# Side-chain swaps in a nanobody against a Lon N-terminal domain protein

The starting design is a nanobody that sits with its CDR3 loop along a strand of its target, a Lon N-terminal domain-containing protein. Every structure and binding effect here comes from computation rather than measurement.

Target sequence: MDSRLPLLTVDTVIFPGLVLPIPITDVQGRSVIRDLVENGGEMACGAVAVRDGYELGDRVFRSLYGTGCAATISEITLEAGDDGPVEVTLTGNRRFKVDSLDSTGDYLVADVEWLPEELGDDPLGTATIAIARFRRYAAAVTEISSPGLHLGPLPDDPSTLSYLMSAATTLLTPERQKLLEAPDTTTRLAQLVGLLDTELAAIAALPSLPDTDLPWSSMHPN

Starting nanobody: EVQLVESGGGLVKPGGSLRLSCAASGFTFSKWVMAWFRQAPGKEREFVSAISWDDYTAYADSVKGRFTISRDNAKNSLYLQMNSLRAEDTAVYYCAAGKWRLRPSGHTMDDAYWGQGTLVTVSS

Here is the predicted structure of the unmutated complex.
Amino acid sequence: MDSRLPLLTVDTVIFPGLVLPIPITDVQGRSVIRDLVENGGEMACGAVAVRDGYELGDRVFRSLYGTGCAATISEITLEAGDDGPVEVTLTGNRRFKVDSLDSTGDYLVADVEWLPEELGDDPLGTATIAIARFRRYAAAVTEISSPGLHLGPLPDDPSTLSYLMSAATTLLTPERQKLLEAPDTTTRLAQLVGLLDTELAAIAALPSLPDTDLPWSSMHPN
Amino acid sequence: EVQLVESGGGLVKPGGSLRLSCAASGFTFSKWVMAWFRQAPGKEREFVSAISWDDYTAYADSVKGRFTISRDNAKNSLYLQMNSLRAEDTAVYYCAAGKWRLRPSGHTMDDAYWGQGTLVTVSS
């Protein structure tokens, strides 16, 4: 992956190893896609989340987080219809910090510094705690939402696991960004445990339905 | 009823030129992605070129620089100008309209309508 990347600004956080379809609705993002479609090149970009929302005009690079995720573009889809949506499928690869931005063209190009994936002090022990908490969260979500939260078998690798569980947890963008920025796997997992506790408390505080006094007790499988 | 009718195929010598046309009806032409695909005998159909409603264009590497796709929304027509033709360009050329998917492994048209094809033969 080249360390000079076109940037796509996204409404969410892209995590390493995760595959996600992303609608491209802004002018700069569409310019990146046009170049890839017309001129070729690497099907790759840097994904950075929007901090303050892009409708604040020309403050895009001031409205962006400084840590992002490089991604492979596995698919670009153009649908029929008036100004039909452009969608890209991204696979997150490596985290980076933005060293510099080139804003002279039709879209941002970043020079990036790659961030290492460190395990930290206790990745396996913290992963055990996080898995247990995540399973409670998934059960609680499944009780209150129509499609529920279903994952396949969880990976053994703690780093991959930390990103998968982070991606699967409903969180605000700043919370997801903090998980992306964590210095090591142990820290990310510990931060996620705290966020899961907050989410479990919020679910437990939902207004009770008639005759539903026991949903929380049934949400503790095993 | 959606119809796509290709024309302009024929026999041409290597190095020559040919212009394919595709007349479209039964849908709002200006709002659709249009594409050319081709199929040589005994081979799988392959992407040649596509043009979106917003005039994004793409070309297979094998034809880039030699072929030019265009559309005329007033005439509901899609075109392919083929220059510097080679023997390996011999194929049935198909017009398509649908969902354009671009992958590093290649391009497809999903949920697509297809024409009957027009034969292009490049031979000495």

Numbering runs sequentially along each chain, with no antibody scheme. In CDR3, W100 and L102 form backbone hydrogen bonds with the target's L78 and I76, and both lean on its V37. The binder's K99 makes a salt bridge with target E79, while its R101 and R103 share target E75. In CDR2, Y56 rests against R34 on a target helix, and in CDR1, K31 and W32 meet the target loop at G81 and A80.

Each mutant is compared with the reference, meaning the best design so far.

## R to N at position 101

Can a small, neutral amide stand in for this CDR3 arginine? The calculation strongly disfavors it. R101 forms a salt bridge with target E75, and with asparagine the nanobody has no reliable placement. The arginine's charge and reach probably both matter.

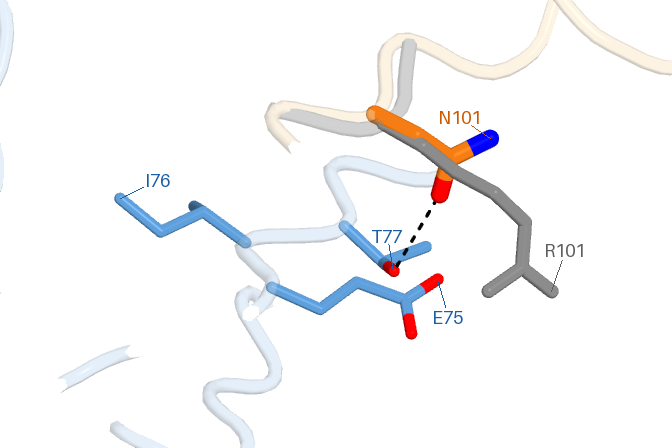
R to N at position 101 near target E75, I76 and T77, with the old side chain gray, the new one orange and target residues blue. These views use one predicted model apiece and draw its polar contacts as dashes; the description keeps to bonds found in a majority of the models.

## Y to R at position 56

What does a positive charge do in CDR2? This swap is heavily disfavored. Y56 lies against target R34, whereas the mutant yields no trustworthy complex. Repulsion between the two arginines is a plausible cause.

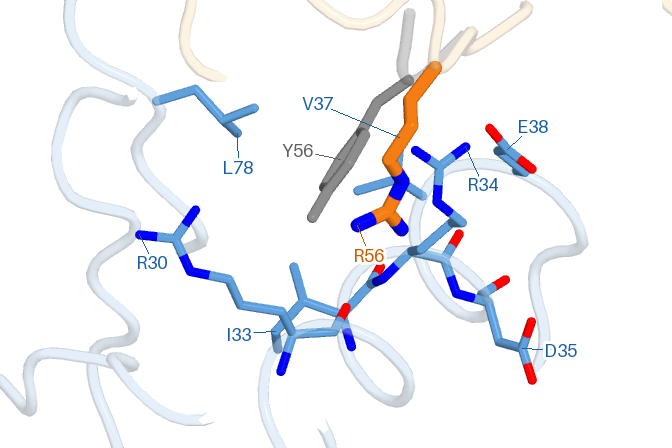
Y to R at position 56, overlaid on the reference pose near target R30, R34 and E38.

## W to I at position 32 and W to D at position 100

What if two tryptophans change at once? The pair is disfavored by a wide margin. In the reference, W32 touches target A80 and W100 covers target V37 and L78, but the mutant cannot be placed with confidence. A charged aspartate would suit that greasy patch poorly, though neither swap can be blamed separately.

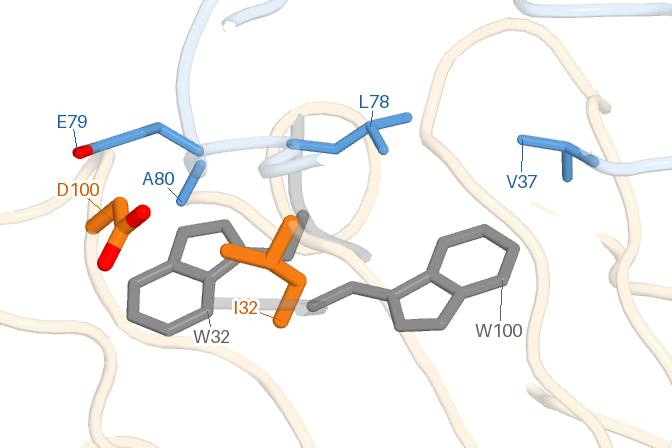
W to I at position 32 and W to D at position 100, overlaid on the reference pose near target V37, L78 and A80.

## D to W at position 54

How does a large ring fare in place of this CDR2 aspartate? The calculation disfavors it. D54 only grazes target R34, and the mutant's binding arrangement is uncertain. Added bulk, or the loss of a negative charge near that arginine, may be responsible.

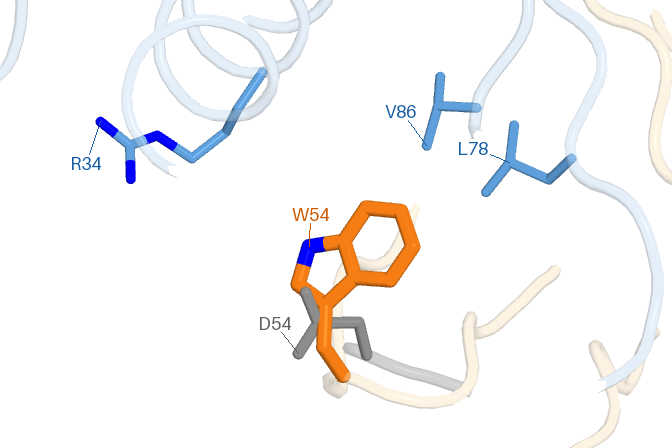
D to W at position 54, with target R34, L78 and V86.

## Y to T at position 56 and W to V at position 100

What happens when two aromatics become small, branched residues? This mutant is favored and becomes the reference. T56 keeps tyrosine's contact with target R34 and adds V37, while the backbone of binder T57 gains a hydrogen bond to target E38. V100 retains the backbone bond to target L78 but loses tryptophan's packing against V37 and L78. A closer fit at the helix may outweigh that loss, although the swaps are not separated here.

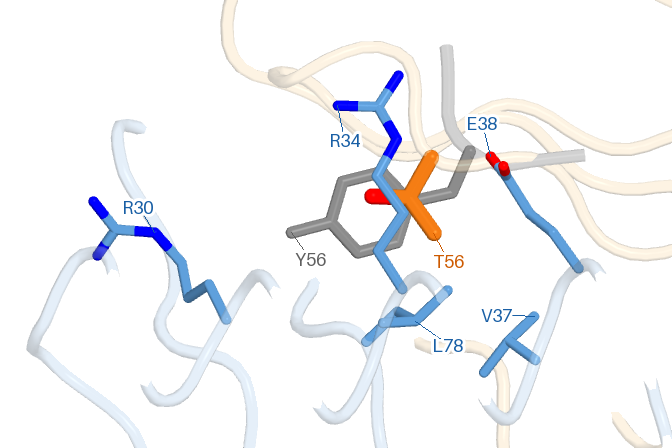
Y to T at position 56, with target R34, V37 and E38.

## R to Q at position 101 and R to Y at position 103

Can neutral polar residues replace both arginines? The calculation comes out strongly against them. Each arginine lies against target E75 and forms a salt bridge with it, and without them no dependable pose emerges. As with asparagine at 101, removing positive charge here appears costly.

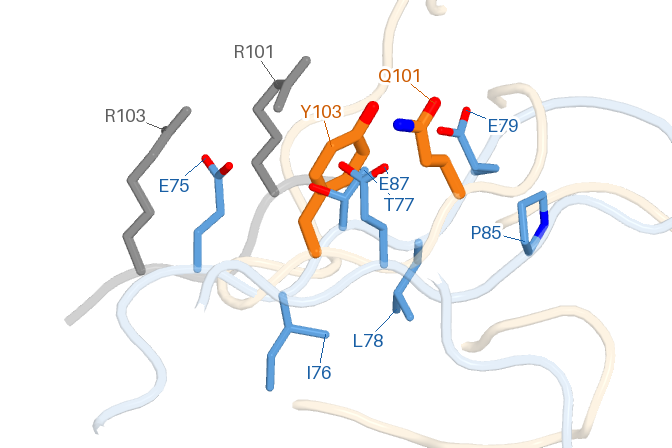
R to Q at position 101 and R to Y at position 103, overlaid on the reference pose near target E75, T77 and E87.

## K to R at position 99

Does the type of positive side chain matter here? The calculation is essentially indifferent, so K99 stays. Arginine keeps the contact with target T77 and the salt bridge to E79, suggesting that either residue can do the job. Binder W53 also reaches target R30, and binder R101 hydrogen-bonds to target T77, without evident benefit.

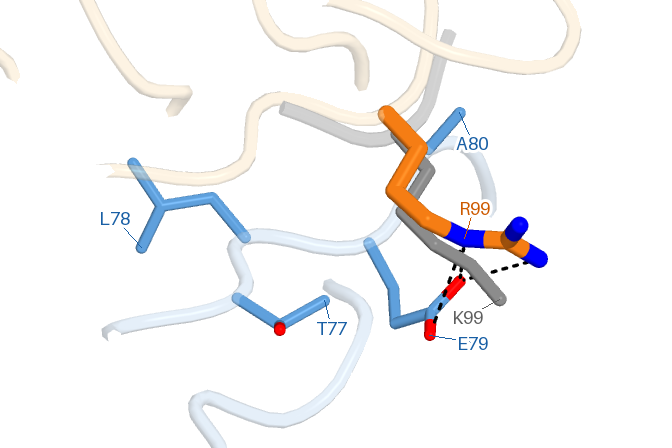
K to R at position 99, with target T77 and E79.

## T to Q at position 56

How does a longer polar side chain compare with threonine? It comes out about level, and T56 is kept. Glutamine still touches target R34 but trades V37 for packing and a hydrogen bond at target R30, which also gains a salt bridge from binder D54. These changes seem to cancel.

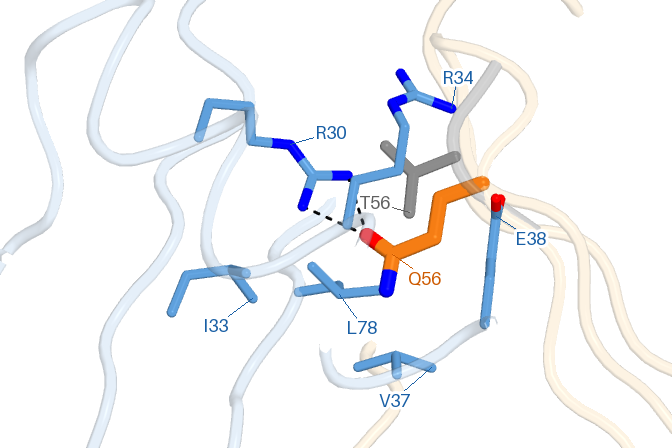
T to Q at position 56, with target R30, R34 and V37.

## K to R at position 31

What does arginine do in CDR1? It is neither favored nor disfavored, leaving K31 in place. Lysine already touches target D82, and arginine adds a salt bridge there plus a backbone hydrogen bond with target G81. The contacts do not explain why this makes so little difference.

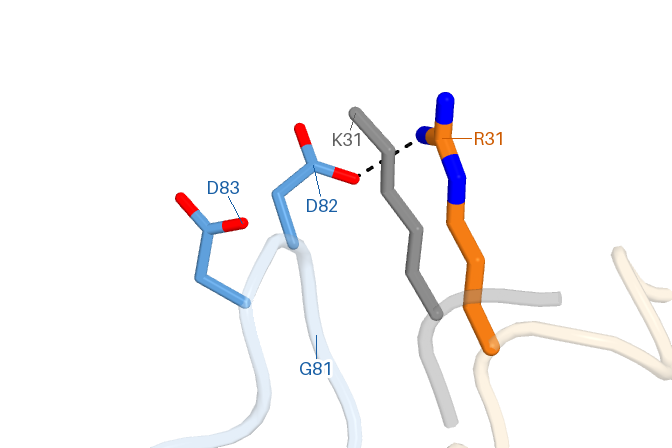
K to R at position 31, with target G81, D82 and D83.

## T to N at position 56 and L to I at position 102

What about two swaps that hardly alter size? Together they are strongly disfavored. In the reference, T56 and L102 both touch target V37, and L102 also holds target I76. The mutant gives no convincing complex, so there are no new contacts to show which swap is responsible.

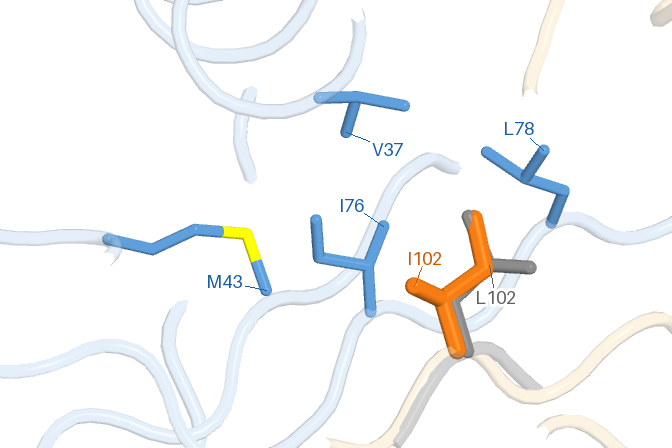
L to I at position 102, with target V37, M43, I76 and L78.

## W to E at position 32 and L to I at position 102

How does the same isoleucine fare alongside a CDR1 swap? The calculation favors this pair, and both carry forward. I102 keeps the backbone bond to target I76 and the contact with V37, while its other packing shifts from I76 to L78. E32 only brushes target A80, where tryptophan sat more snugly. Binder W53 picks up target R30, and binder K31 loses its packing against target D82.

Neither swap can claim the gain alone. Still, isoleucine is acceptable here, which casts suspicion on N56 in the previous mutant.

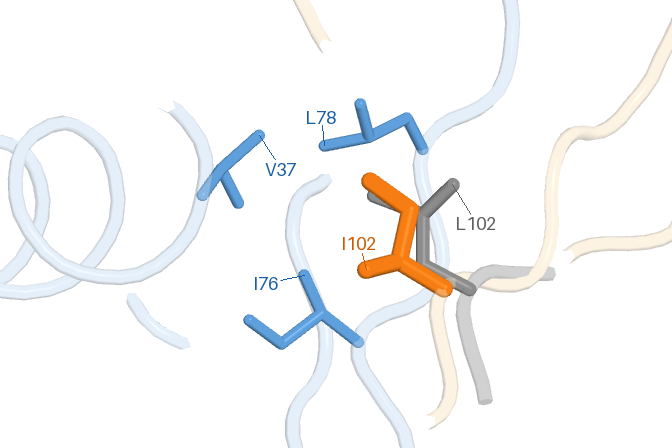
L to I at position 102, with target V37, I76 and L78.

## T to Y at position 56 and I to L at position 102

What if both positions return to their starting residues? The mutant is disfavored. Y56 keeps target R34 but exchanges V37 for L78 and V86, and L102 rests against target I76 instead of V37 and L78. Binder T57 loses its bond to target E38, and binder W53 leaves target R30. New links from binder D54 to target R30 and from binder K64 to target V37's backbone apparently fail to compensate.

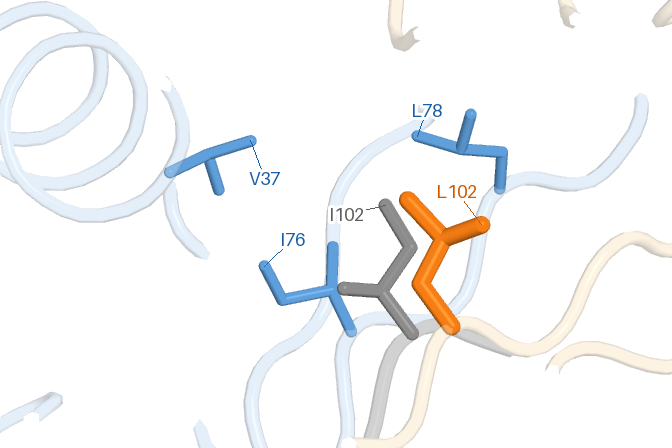
I to L at position 102, with target V37, I76 and L78.

## T to A at position 56

Is a methyl group enough at this site? Alanine is sharply disfavored. It still touches target R34 but no longer reaches V37, and binder R101 loses its packing against target E75. Threonine's branch probably fills space beside the helix that alanine leaves empty.

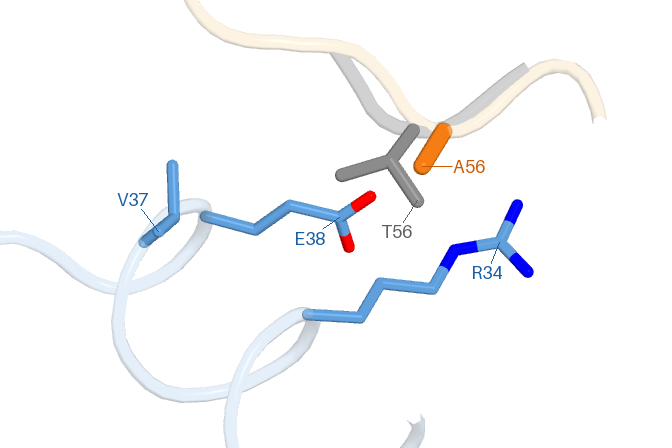
T to A at position 56, with target R34, V37 and E38.

## V to W at position 100

How do valine and tryptophan compare when nothing else changes? Tryptophan is favored and joins the reference. It keeps the backbone bond to target L78 and again covers V37 and L78, plausibly burying hydrophobic surface beyond valine's reach. Binder W53 moves from target R30 to V86, and binder T56 gains contact with target E38. This suggests that the earlier paired swap owed its advantage to T56.

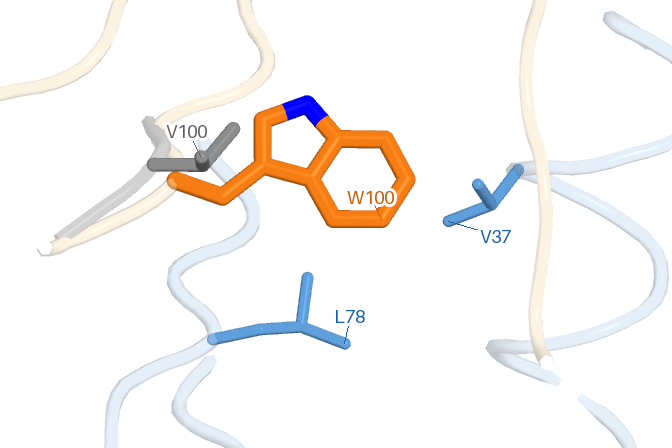
V to W at position 100, with target V37 and L78.

## T to Y at position 56 and I to L at position 102, alongside W100

Does this pair behave differently with tryptophan back? The calculation now disfavors it heavily, and the reference stands. L102 makes the same contacts as isoleucine, with target V37 and I76. Y56 keeps target R34, reaches I33 and L78, and hydrogen-bonds to R30's backbone, but gives up V37 and E38. That points toward position 56 as the cause, without isolating it.

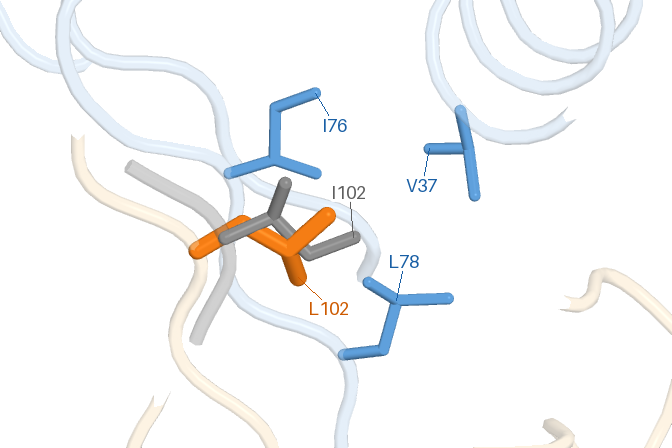
I to L at position 102, shown beside target V37, I76 and L78.

## What this target wants from a binder

The best design overall carries W to E at position 32, Y to T at position 56 and L to I at position 102. The calculation strongly favors it over the start, and its interface is predicted with confidence.

Final nanobody: EVQLVESGGGLVKPGGSLRLSCAASGFTFSKEVMAWFRQAPGKEREFVSAISWDDTTAYADSVKGRFTISRDNAKNSLYLQMNSLRAEDTAVYYCAAGKWRIRPSGHTMDDAYWGQGTLVTVSS

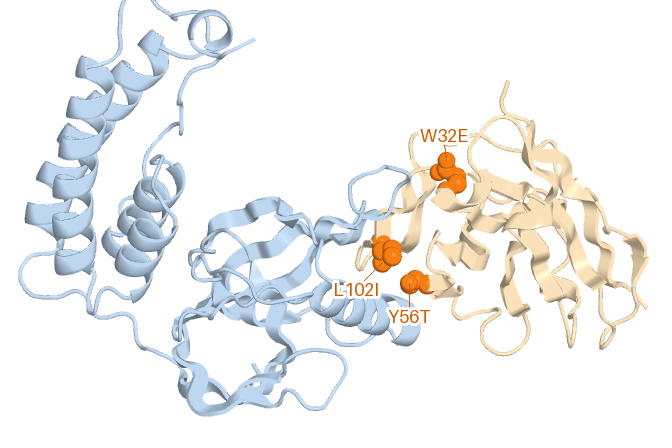
The final complex, with the target pale blue, the binder pale orange and side chains that differ from the start as orange spheres.

The predictions favor a CDR3 that pairs its backbone with target I76 and L78 and covers the patch around target V37 with hydrophobic side chains. Tryptophan is preferred to valine at binder position 100. Isoleucine serves at 102, although it is never compared with leucine in isolation. Positive residues face the target's glutamates, with arginines at 101 and 103 for E75, and lysine or arginine at 99 for E79.

Against the target helix, the predictions favor a neutral polar residue at binder position 56, specifically threonine or, about equally, glutamine. CDR1 looks more tolerant, accepting lysine or arginine at 31 and glutamate at 32.

The calculation argues against neutralizing the arginines that face target E75, placing tryptophan at 54, or using arginine or alanine at 56. Tyrosine or asparagine at 56 and aspartate at 100 also look unfavorable, though that evidence comes only from paired swaps.